The target is an anti-sigma factor antagonist from Kibdelosporangium.

Target sequence: MSTDAFNQIIAVTTSRVGEVAVVHVVGDVDMSSVAPFASAVRRELDTCPTGLVMDLLDVGFCGSAGLNVLVQARNHAESTRTGVRLVATRPSVLRPLEIMGLTELFPVHQSVNAAVSACMTSTMTSTTQTVH

Starting minibinder sequence: SDLGEYLRENFAWVPEFGEALREFAPDSEEFHELHRREAQRALDLVAELEGIEDEEEAQRIVEEVRREIKEEWERFFRGEDDD

Folding the sequences together gives this model.
């Protein structure tokens, strides 16, 4: 549960399943609420996890600020070879993704369990990363 | 207000988020206008809240602005409507 003045506008929590980081978001994501989401994603990616799952199941609205976090996460993850996956079933998230052409950039799953399992399958088959 | 302080401290880095999305944004003047309006509205909101000490009043102002922006984006994502 978030611990700032904004915890009633958005709640962001993180967890780990093995080397897969999971960021769970609850609420509407806009410019006034996006900071905790962005910070959590950046913090988890800085640990160079094997996978990052952004769980948007409880997001009621995702505006351009939220979509920007997704794109920045993808760009960061490419530099560390972190697999990025989204979890979303609501039109309030899926529609913006479709309109912006982002569904082709992220595997989208209907459950956290499915997304995590996909990350772990990739981990078991090949995980050696060489860093400069 | 606490809410105003929070927004001021956290908004300063929000423009960086807009840069990454521009590579994937639709080639649409409407999208870019909406993004710019949201950013400007957020700046105006921070300035407006500086003179407000009542936390409940600050929250009402923030909620109204958030609702206005949400409605504009929802219309855009639903598809354009000139009607």
């Amino acid at each position: 549960m978030s611990t700032d003045a904004f915890n009633q506008i958005i709640a962001v929590t993180t967890s780990r399943v093995g080397e897969v980081a999971v960021v769970h978001v609850v609420g509407d994501v806009d410019m006034s609420s996006v900071a905790p989401f962005a910070s959590a994603v950046r913090r988890e990616l800085d640990t160079c996890p094997t996978g990052l799952v952004m769980d948007l199941l409880d997001v009621g609205f995702c505006g351009s600020a939220g979509l920007n976090v997704l794109v920045q996460a993808r760009n960061h993850a490419e530099s560390t070879r972190t697999g990025v996956r989204l979890v979303a079933t609501r039109p309030s998230v899926l529609r913006p993704l479709e309109i912006m052409g982002l569904t082709e950039l992220f595997p989208v799953h209907q459950s956290v369990n499915a997304a995590v399992s996909a990350c772990m399958t990739s981990t078991m088959t090949s995980t050696t990363q060489t860093v400069h | 207000s606490d809410l105003g302080e929070y927004l001021r401290e956290n908004f300063a880095w929000v423009p960086e988020f807009g840069e990454a999305l521009r590579e994937f944004a639709p080639d649409s003047e409407e999208f870019h206008e909406l993004h710019r309006r949201e950013a400007q509205r957020a700046l105006d909101l921070v300035a407006e809240l500086e003179g407000i000490e009542d936390e409940e009043e600050a929250q009402r102002i923030v909620e109204e602005v958030r609702r206005e922006i949400k409605e504009e984006w929802e219309r855009f994502f639903r598809g354009e409507d000139d009607d």

Every structure and outcome here reflects a computed prediction of the interface, not a laboratory measurement.

The first trial puts methionine in place of the binder's Ala20 and glutamate in place of Ser28. The pair is predicted to be beneficial. Ala20, in the first helix, touched only the target's Val71, whereas the longer methionine also reaches Asn68 and Met100. Glu28, in a loop, gains a contact with the target's Ile99. Covering more nonpolar surface probably helps, though the binder also repositions and neither mutation can be credited alone. This design becomes the current lead.

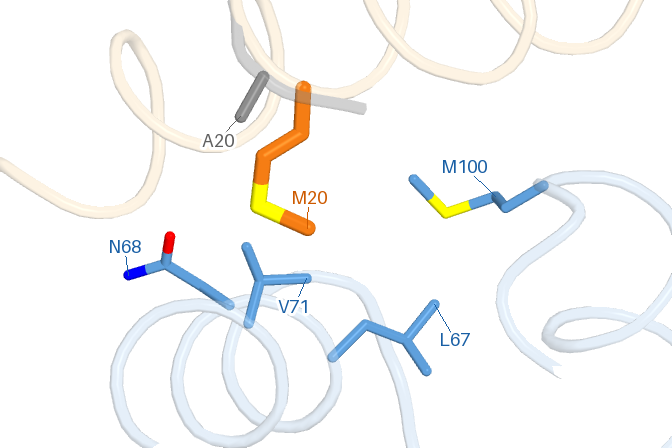
Methionine in place of Ala20 near the target's Leu67, Asn68, Val71 and Met100, with the old binder overlaid on the new pose; old side chains are gray, new ones orange and target residues blue. Each close-up shows one of several predicted models, with close polar atoms joined by dashes; the description keeps to bonds found in a majority of the models.

The second trial, with phenylalanine in place of the binder's Glu28 and tyrosine in place of Arg78, is predicted to destabilize the complex greatly. Locally, contact grows: Phe28 adds the target's Met100, and Tyr78 lies against Ser92 and Arg95. But the binder moves, its Phe17 leaves the target's Met100, and its Glu16 loses a hydrogen bond to Asn68. The new rings may gain their contacts at the first helix's expense.

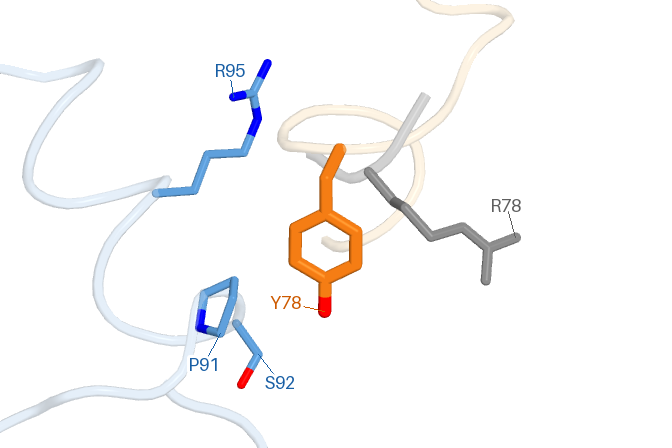
Tyrosine in place of Arg78, with the target's Pro91, Ser92 and Arg95.

Next come valine in place of the binder's Leu3 and tyrosine in place of Phe31, which together are predicted to be deleterious. Val3 sits against the target's Phe6, which leucine only grazed, and Tyr31 keeps the contacts with Ile99 and Met100. A hydroxyl may be unwelcome beside those nonpolar residues, and the binder's Glu16 loses its hydrogen bond, but the contacts offer no clear cause.

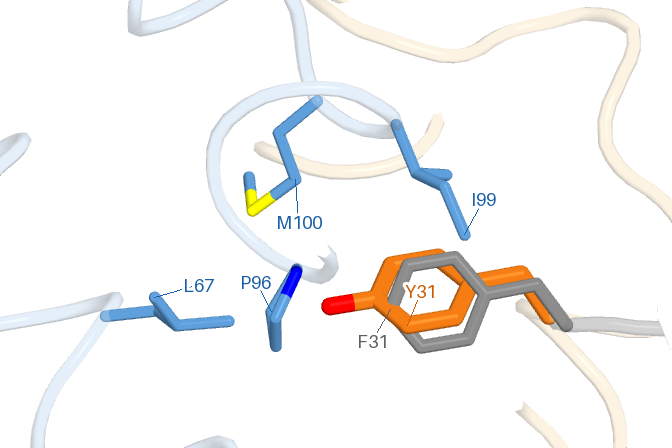
Tyrosine in place of Phe31, with the target's Leu67, Pro96, Ile99 and Met100.

Trial four introduces methionine in place of the binder's Phe17 and glutamate in place of Arg66. The prediction is strongly deleterious. Arg66, in the third helix, formed a salt bridge with the target's Asp30; glutamate still hydrogen bonds to Ser32 but sets one negative charge beside another. Met17 gives up the target's Ser64, Leu67 and Met100 for Asn68. Both charge repulsion and lost packing are plausible causes.

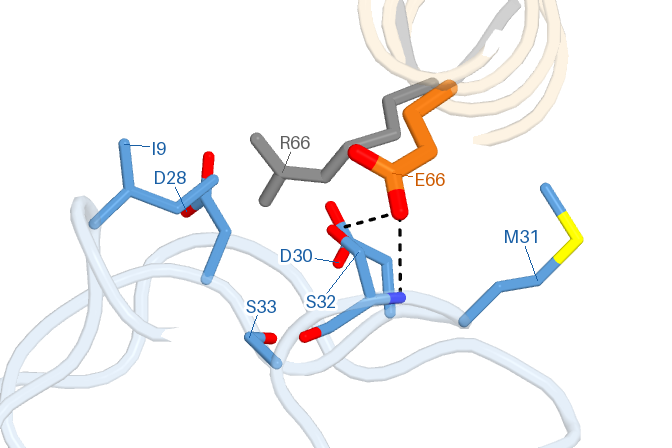
Glutamate in place of Arg66, with the target's Ile9, Asp28, Asp30, Met31, Ser32 and Ser33.

With leucine in place of both Phe17 and Met20 of the binder, the fifth trial is predicted to destabilize the complex severely. Leu17 touches the target's Ser64 and Asn68 but misses Leu67 and Met100, while Leu20 retains only Val71. Leucine is hydrophobic too, so the likely problem is its shape and shorter reach.

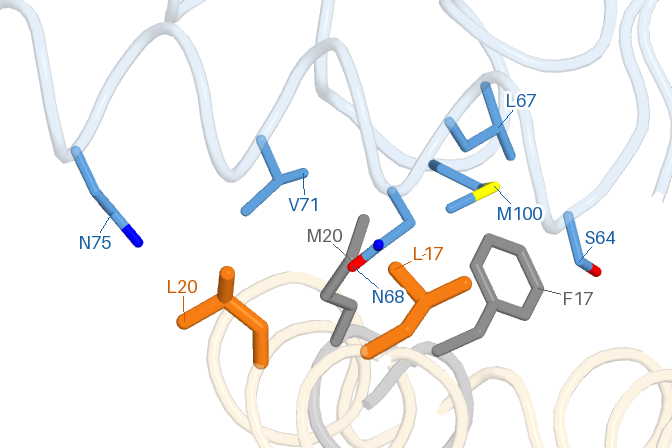
Leucines in place of Phe17 and Met20, with the target's Ser64, Leu67, Asn68, Val71, Asn75 and Met100.

Glutamate in place of the binder's Asp2 and lysine in place of Phe17 make up the sixth trial, which is predicted to be deleterious. Position 2 hardly meets the target in either form. Lys17 abandons the phenylalanine's site and merely brushes the target's Asn68 and Gln72. Like methionine and leucine, it fails to reach Leu67 and Met100, which suggests that this patch suits an aromatic ring.

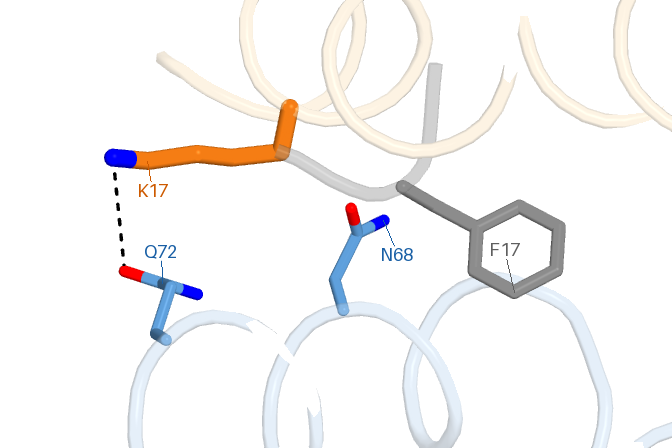
Lysine in place of Phe17 near the target's Asn68 and Gln72, with the old binder overlaid on the new pose.

In the seventh trial, phenylalanine in place of the binder's Leu21 and threonine in place of Trp73 are predicted to be highly deleterious. The tryptophan, in the third helix, spanned the target's Phe61, Gly63, Ser64, Leu67 and Pro96; the small threonine keeps only Phe61. Phe21 extends from the target's Met100 to Ser64, Leu67 and Asn68, but the pose changes, and that gain apparently cannot replace the broad tryptophan ring.

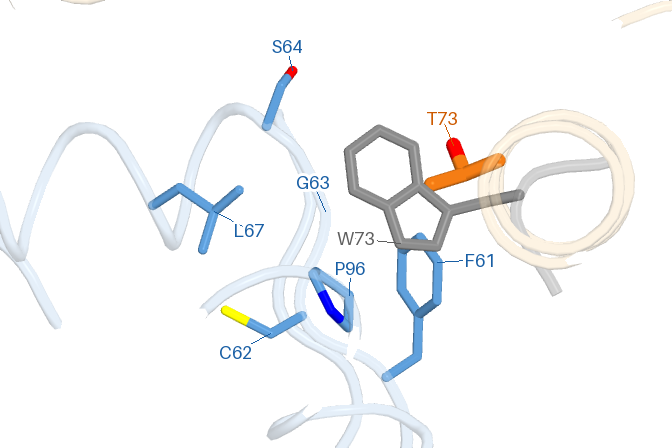
Threonine in place of Trp73, with the target's Phe61, Cys62, Gly63, Ser64, Leu67 and Pro96.

The eighth trial places tyrosine in place of the binder's Phe24 and arginine in place of Glu80, and is predicted to stabilize the complex. Tyr24, at the end of the first helix, keeps the target's Met100 and Leu105 and trades Leu102 for Val71. Glu80 had no lasting contact, but arginine lies against the target's Ile99, as the binder's Phe76 now does. Arginine's long aliphatic stem may help enclose that isoleucine. Both mutations pass into the current lead.

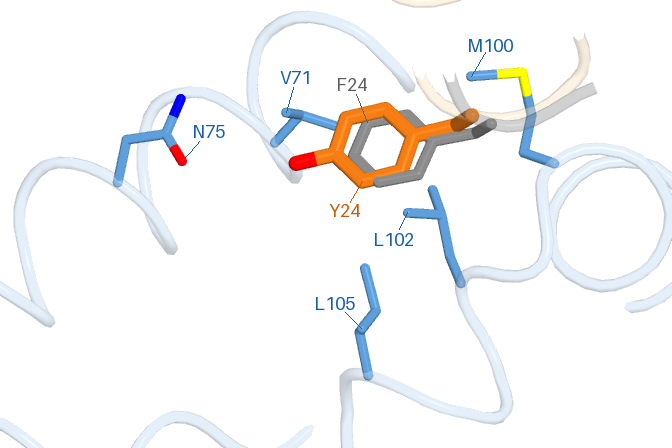
Tyrosine in place of Phe24, with the target's Val71, Asn75, Met100, Leu102 and Leu105.

A trial of valine in place of both Tyr6 and Glu28 of the binder gives a deleterious prediction. Tyr6 rested on the target's Phe6, Ser32 and Ala35, while valine only skims Met1 and Phe6. Since Val28 preserves the contact with the target's Ile99, the missing ring near the start of the first helix is the likelier cause.

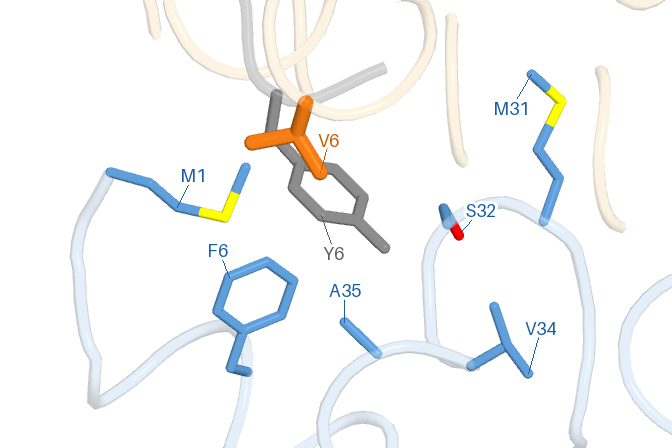
Valine in place of Tyr6, with the target's Met1, Phe6, Met31, Ser32, Val34 and Ala35.

Trial ten combines leucine in place of the binder's Asp2, serine in place of Met20 and tyrosine in place of Arg66. It is predicted to be strongly deleterious, and no reliable pose emerges, so new contacts cannot be read. Tyrosine lacks the charge to pair with the target's Asp30, and serine is small and polar where methionine covered Val71. Either could contribute.

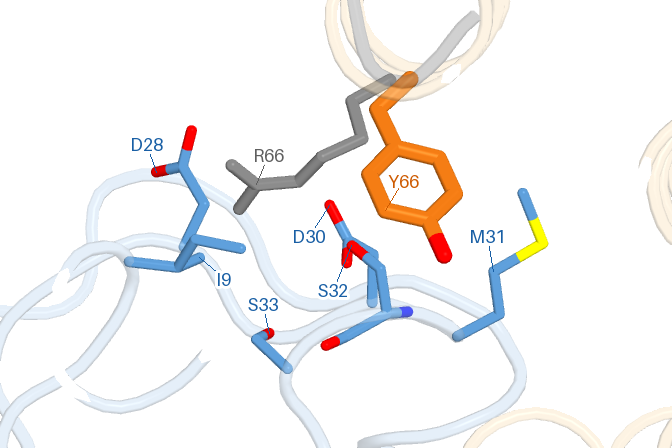
Tyrosine in place of Arg66, overlaid on the earlier design's pose, with the target's Ile9, Asp28, Asp30, Met31, Ser32 and Ser33.

Tyrosine in place of the binder's Trp13, paired with leucine in place of Phe77, is predicted to be neutral. Tyr13 keeps the tryptophan's contacts with the target's Met31, Ser64 and Ala65 and adds Asn68. Leu77 holds on to Pro96 but loses Arg95 and Ile99. A gain may offset a loss, or both may matter little. The current lead is unchanged.

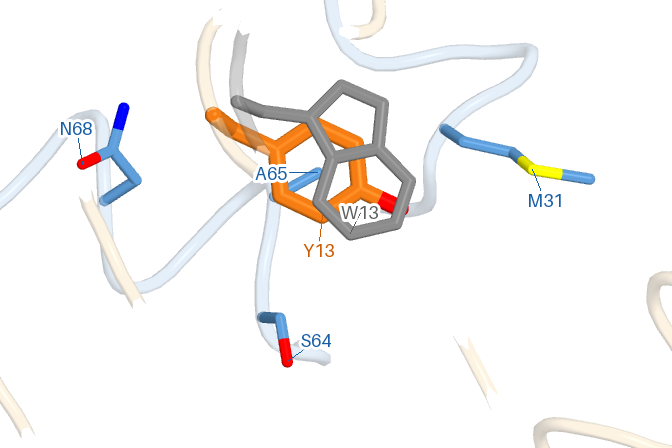
Tyrosine in place of Trp13, with the target's Met31, Ser64, Ala65 and Asn68.

The twelfth trial brings phenylalanine in place of the binder's Leu21, lysine in place of Glu38 and methionine in place of Phe77. These are predicted to destabilize the complex greatly, leaving the binder's position uncertain. Glu38, in the second helix, hydrogen bonded to the target's Ser64, and lysine cannot act as an acceptor there. Phe21 might also crowd the interface, and Met77 lacks the ring that covered the target's Arg95, Pro96 and Ile99. Their effects cannot be separated.

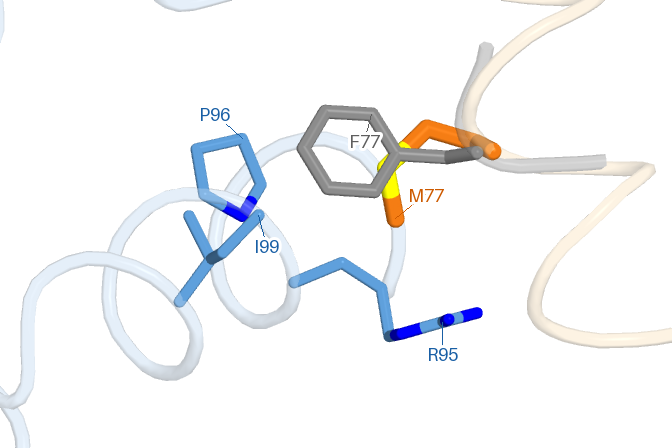
Methionine in place of Phe77, overlaid on the earlier design's pose, with the target's Arg95, Pro96 and Ile99.

For glutamine in place of the binder's Glu16 and leucine in place of Phe31, the prediction is neutral. Gln16 keeps the hydrogen bond to the target's Asn68 and adds contact with Gln72, so that bond seems not to need a charge. Leu31 loses the target's Ile99 but stays on Met100, suggesting that a smaller nonpolar residue can serve here. Neither mutation is kept.

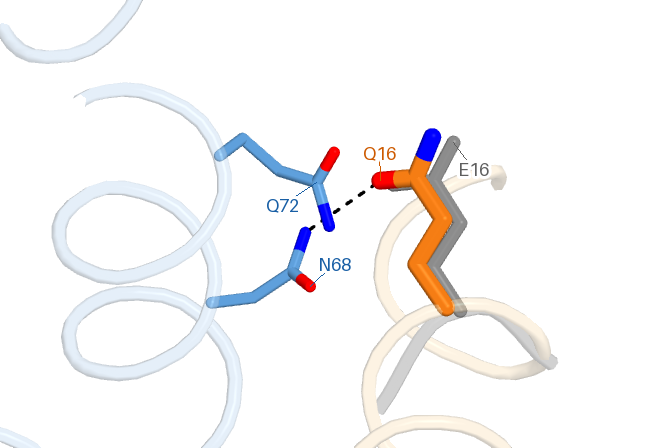
Glutamine in place of Glu16, with the target's Asn68 and Gln72.

Trial fourteen, with phenylalanine in place of the binder's Leu7 and glutamate in place of Arg80, is predicted to be deleterious. Phe7 touches the target's Met31 and Ser32, just as leucine did. Returning to Glu80 removes the contacts of both that position and the binder's Phe76 with the target's Ile99, and the binder's His35 also loses a hydrogen bond to Ser64. This fits a useful role for Arg80, although the larger Phe7 could share the blame.

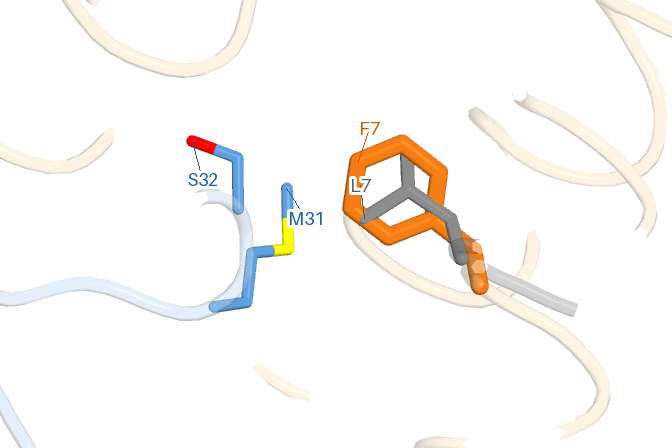
Phenylalanine in place of Leu7, with the target's Met31 and Ser32.

The fifteenth trial alters the binder's first helix with glutamine in place of Asn10, methionine in place of Phe11 and tyrosine in place of Trp13. Together they are predicted to be beneficial. Positions 10 and 11 had no persistent contact; now Gln10 lightly touches the target's Met31, Val34 and Ala35, and Met11 settles against Met31. Tyr13 again adds Asn68. A closer fit around the target's Met31 may explain the gain, and all three mutations join the current lead.

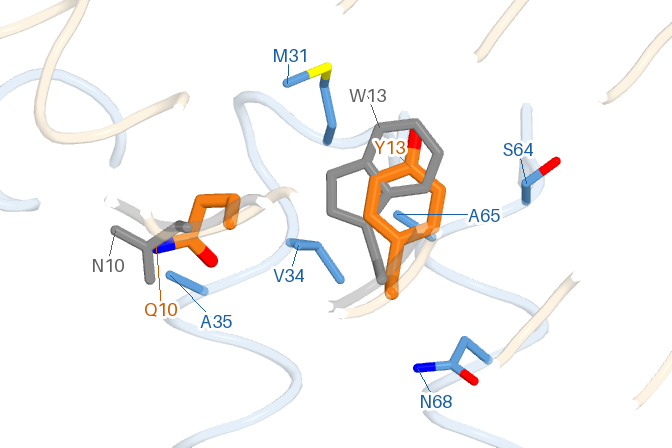
Tyrosine in place of Trp13 and glutamine in place of Asn10, with the target's Met31, Val34, Ala35, Ser64, Ala65 and Asn68.

Valine in place of the binder's Leu3 and tyrosine in place of Phe31 return on this new background, where they are predicted to be strongly deleterious. Val3 loses the target's Phe6, and Tyr31 trades Ile99 for Ser64. The binder shifts, taking its Leu7 and Tyr13 off the target's Met31. The same pair can evidently cost more in a different setting, perhaps because here it disturbs the whole pose.

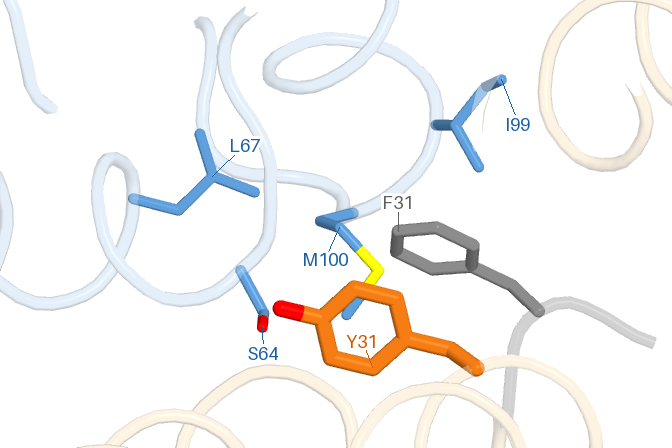
Tyrosine in place of Phe31, with the target's Ser64, Leu67, Ile99 and Met100.

Trial seventeen has glutamine in place of the binder's Glu16, alanine in place of Met20 and leucine in place of Phe77, and is predicted to destabilize the complex severely. Ala20 touches the target's Val71 and Gln72 but loses Asn68 and Met100. As the binder moves, Gln16 makes no bond to Asn68 and Leu77 misses Arg95. Gln16 and Leu77 each appeared in neutral trials, so suspicion falls on the alanine, though the combination may matter.

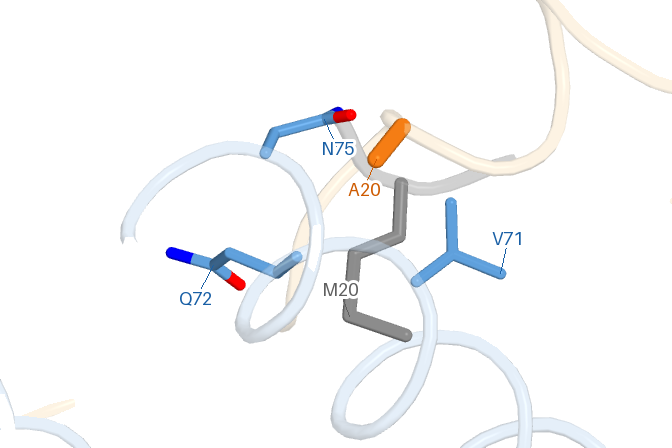
Alanine in place of Met20 near the target's Val71, Gln72 and Asn75, with the old binder overlaid on the new pose.

The best design is that of the fifteenth trial, carrying Gln10, Met11, Tyr13, Met20, Tyr24, Glu28 and Arg80. It is predicted to form a far more stable complex than the starting design, with a confidently modelled interface.

Final sequence: SDLGEYLREQMAYVPEFGEMLREYAPDEEEFHELHRREAQRALDLVAELEGIEDEEEAQRIVEEVRREIKEEWERFFRGRDDD

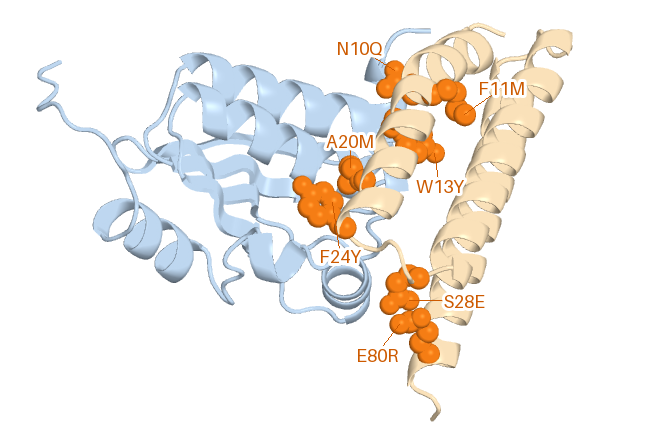
The whole final complex, with the target pale blue, the binder pale orange and side chains that differ from the start as orange spheres.

The predictions favor a binder that covers the target's nonpolar surface at Leu67, Val71, Pro96, Ile99 and Met100 with side chains of the right reach. That means phenylalanine at binder position 17, methionine at 20, tryptophan at 73 and a nonpolar residue at 31, with Tyr24 and Arg80 at the edges. Around the target's Phe6, Met31 and Ser32, they favor the binder's Tyr6, Leu7 and Met11, with an aromatic residue at 13.

Among polar contacts, the favored designs keep the binder's Arg66 and Lys70 paired with the target's Asp30 and Asp28, Glu38 bonded to the target's Ser64, and a hydrogen bond partner at position 16 for Asn68. The predictions argue against shrinking positions 6, 20 or 73, replacing Phe17, or removing the positive charge at 66. Phenylalanine at 21 or 28 and tyrosine at 31 also appear only in poorer designs. Because mutations came in groups, these preferences are inferences, but extra local contact generally does not pay when it unseats the rest of the interface.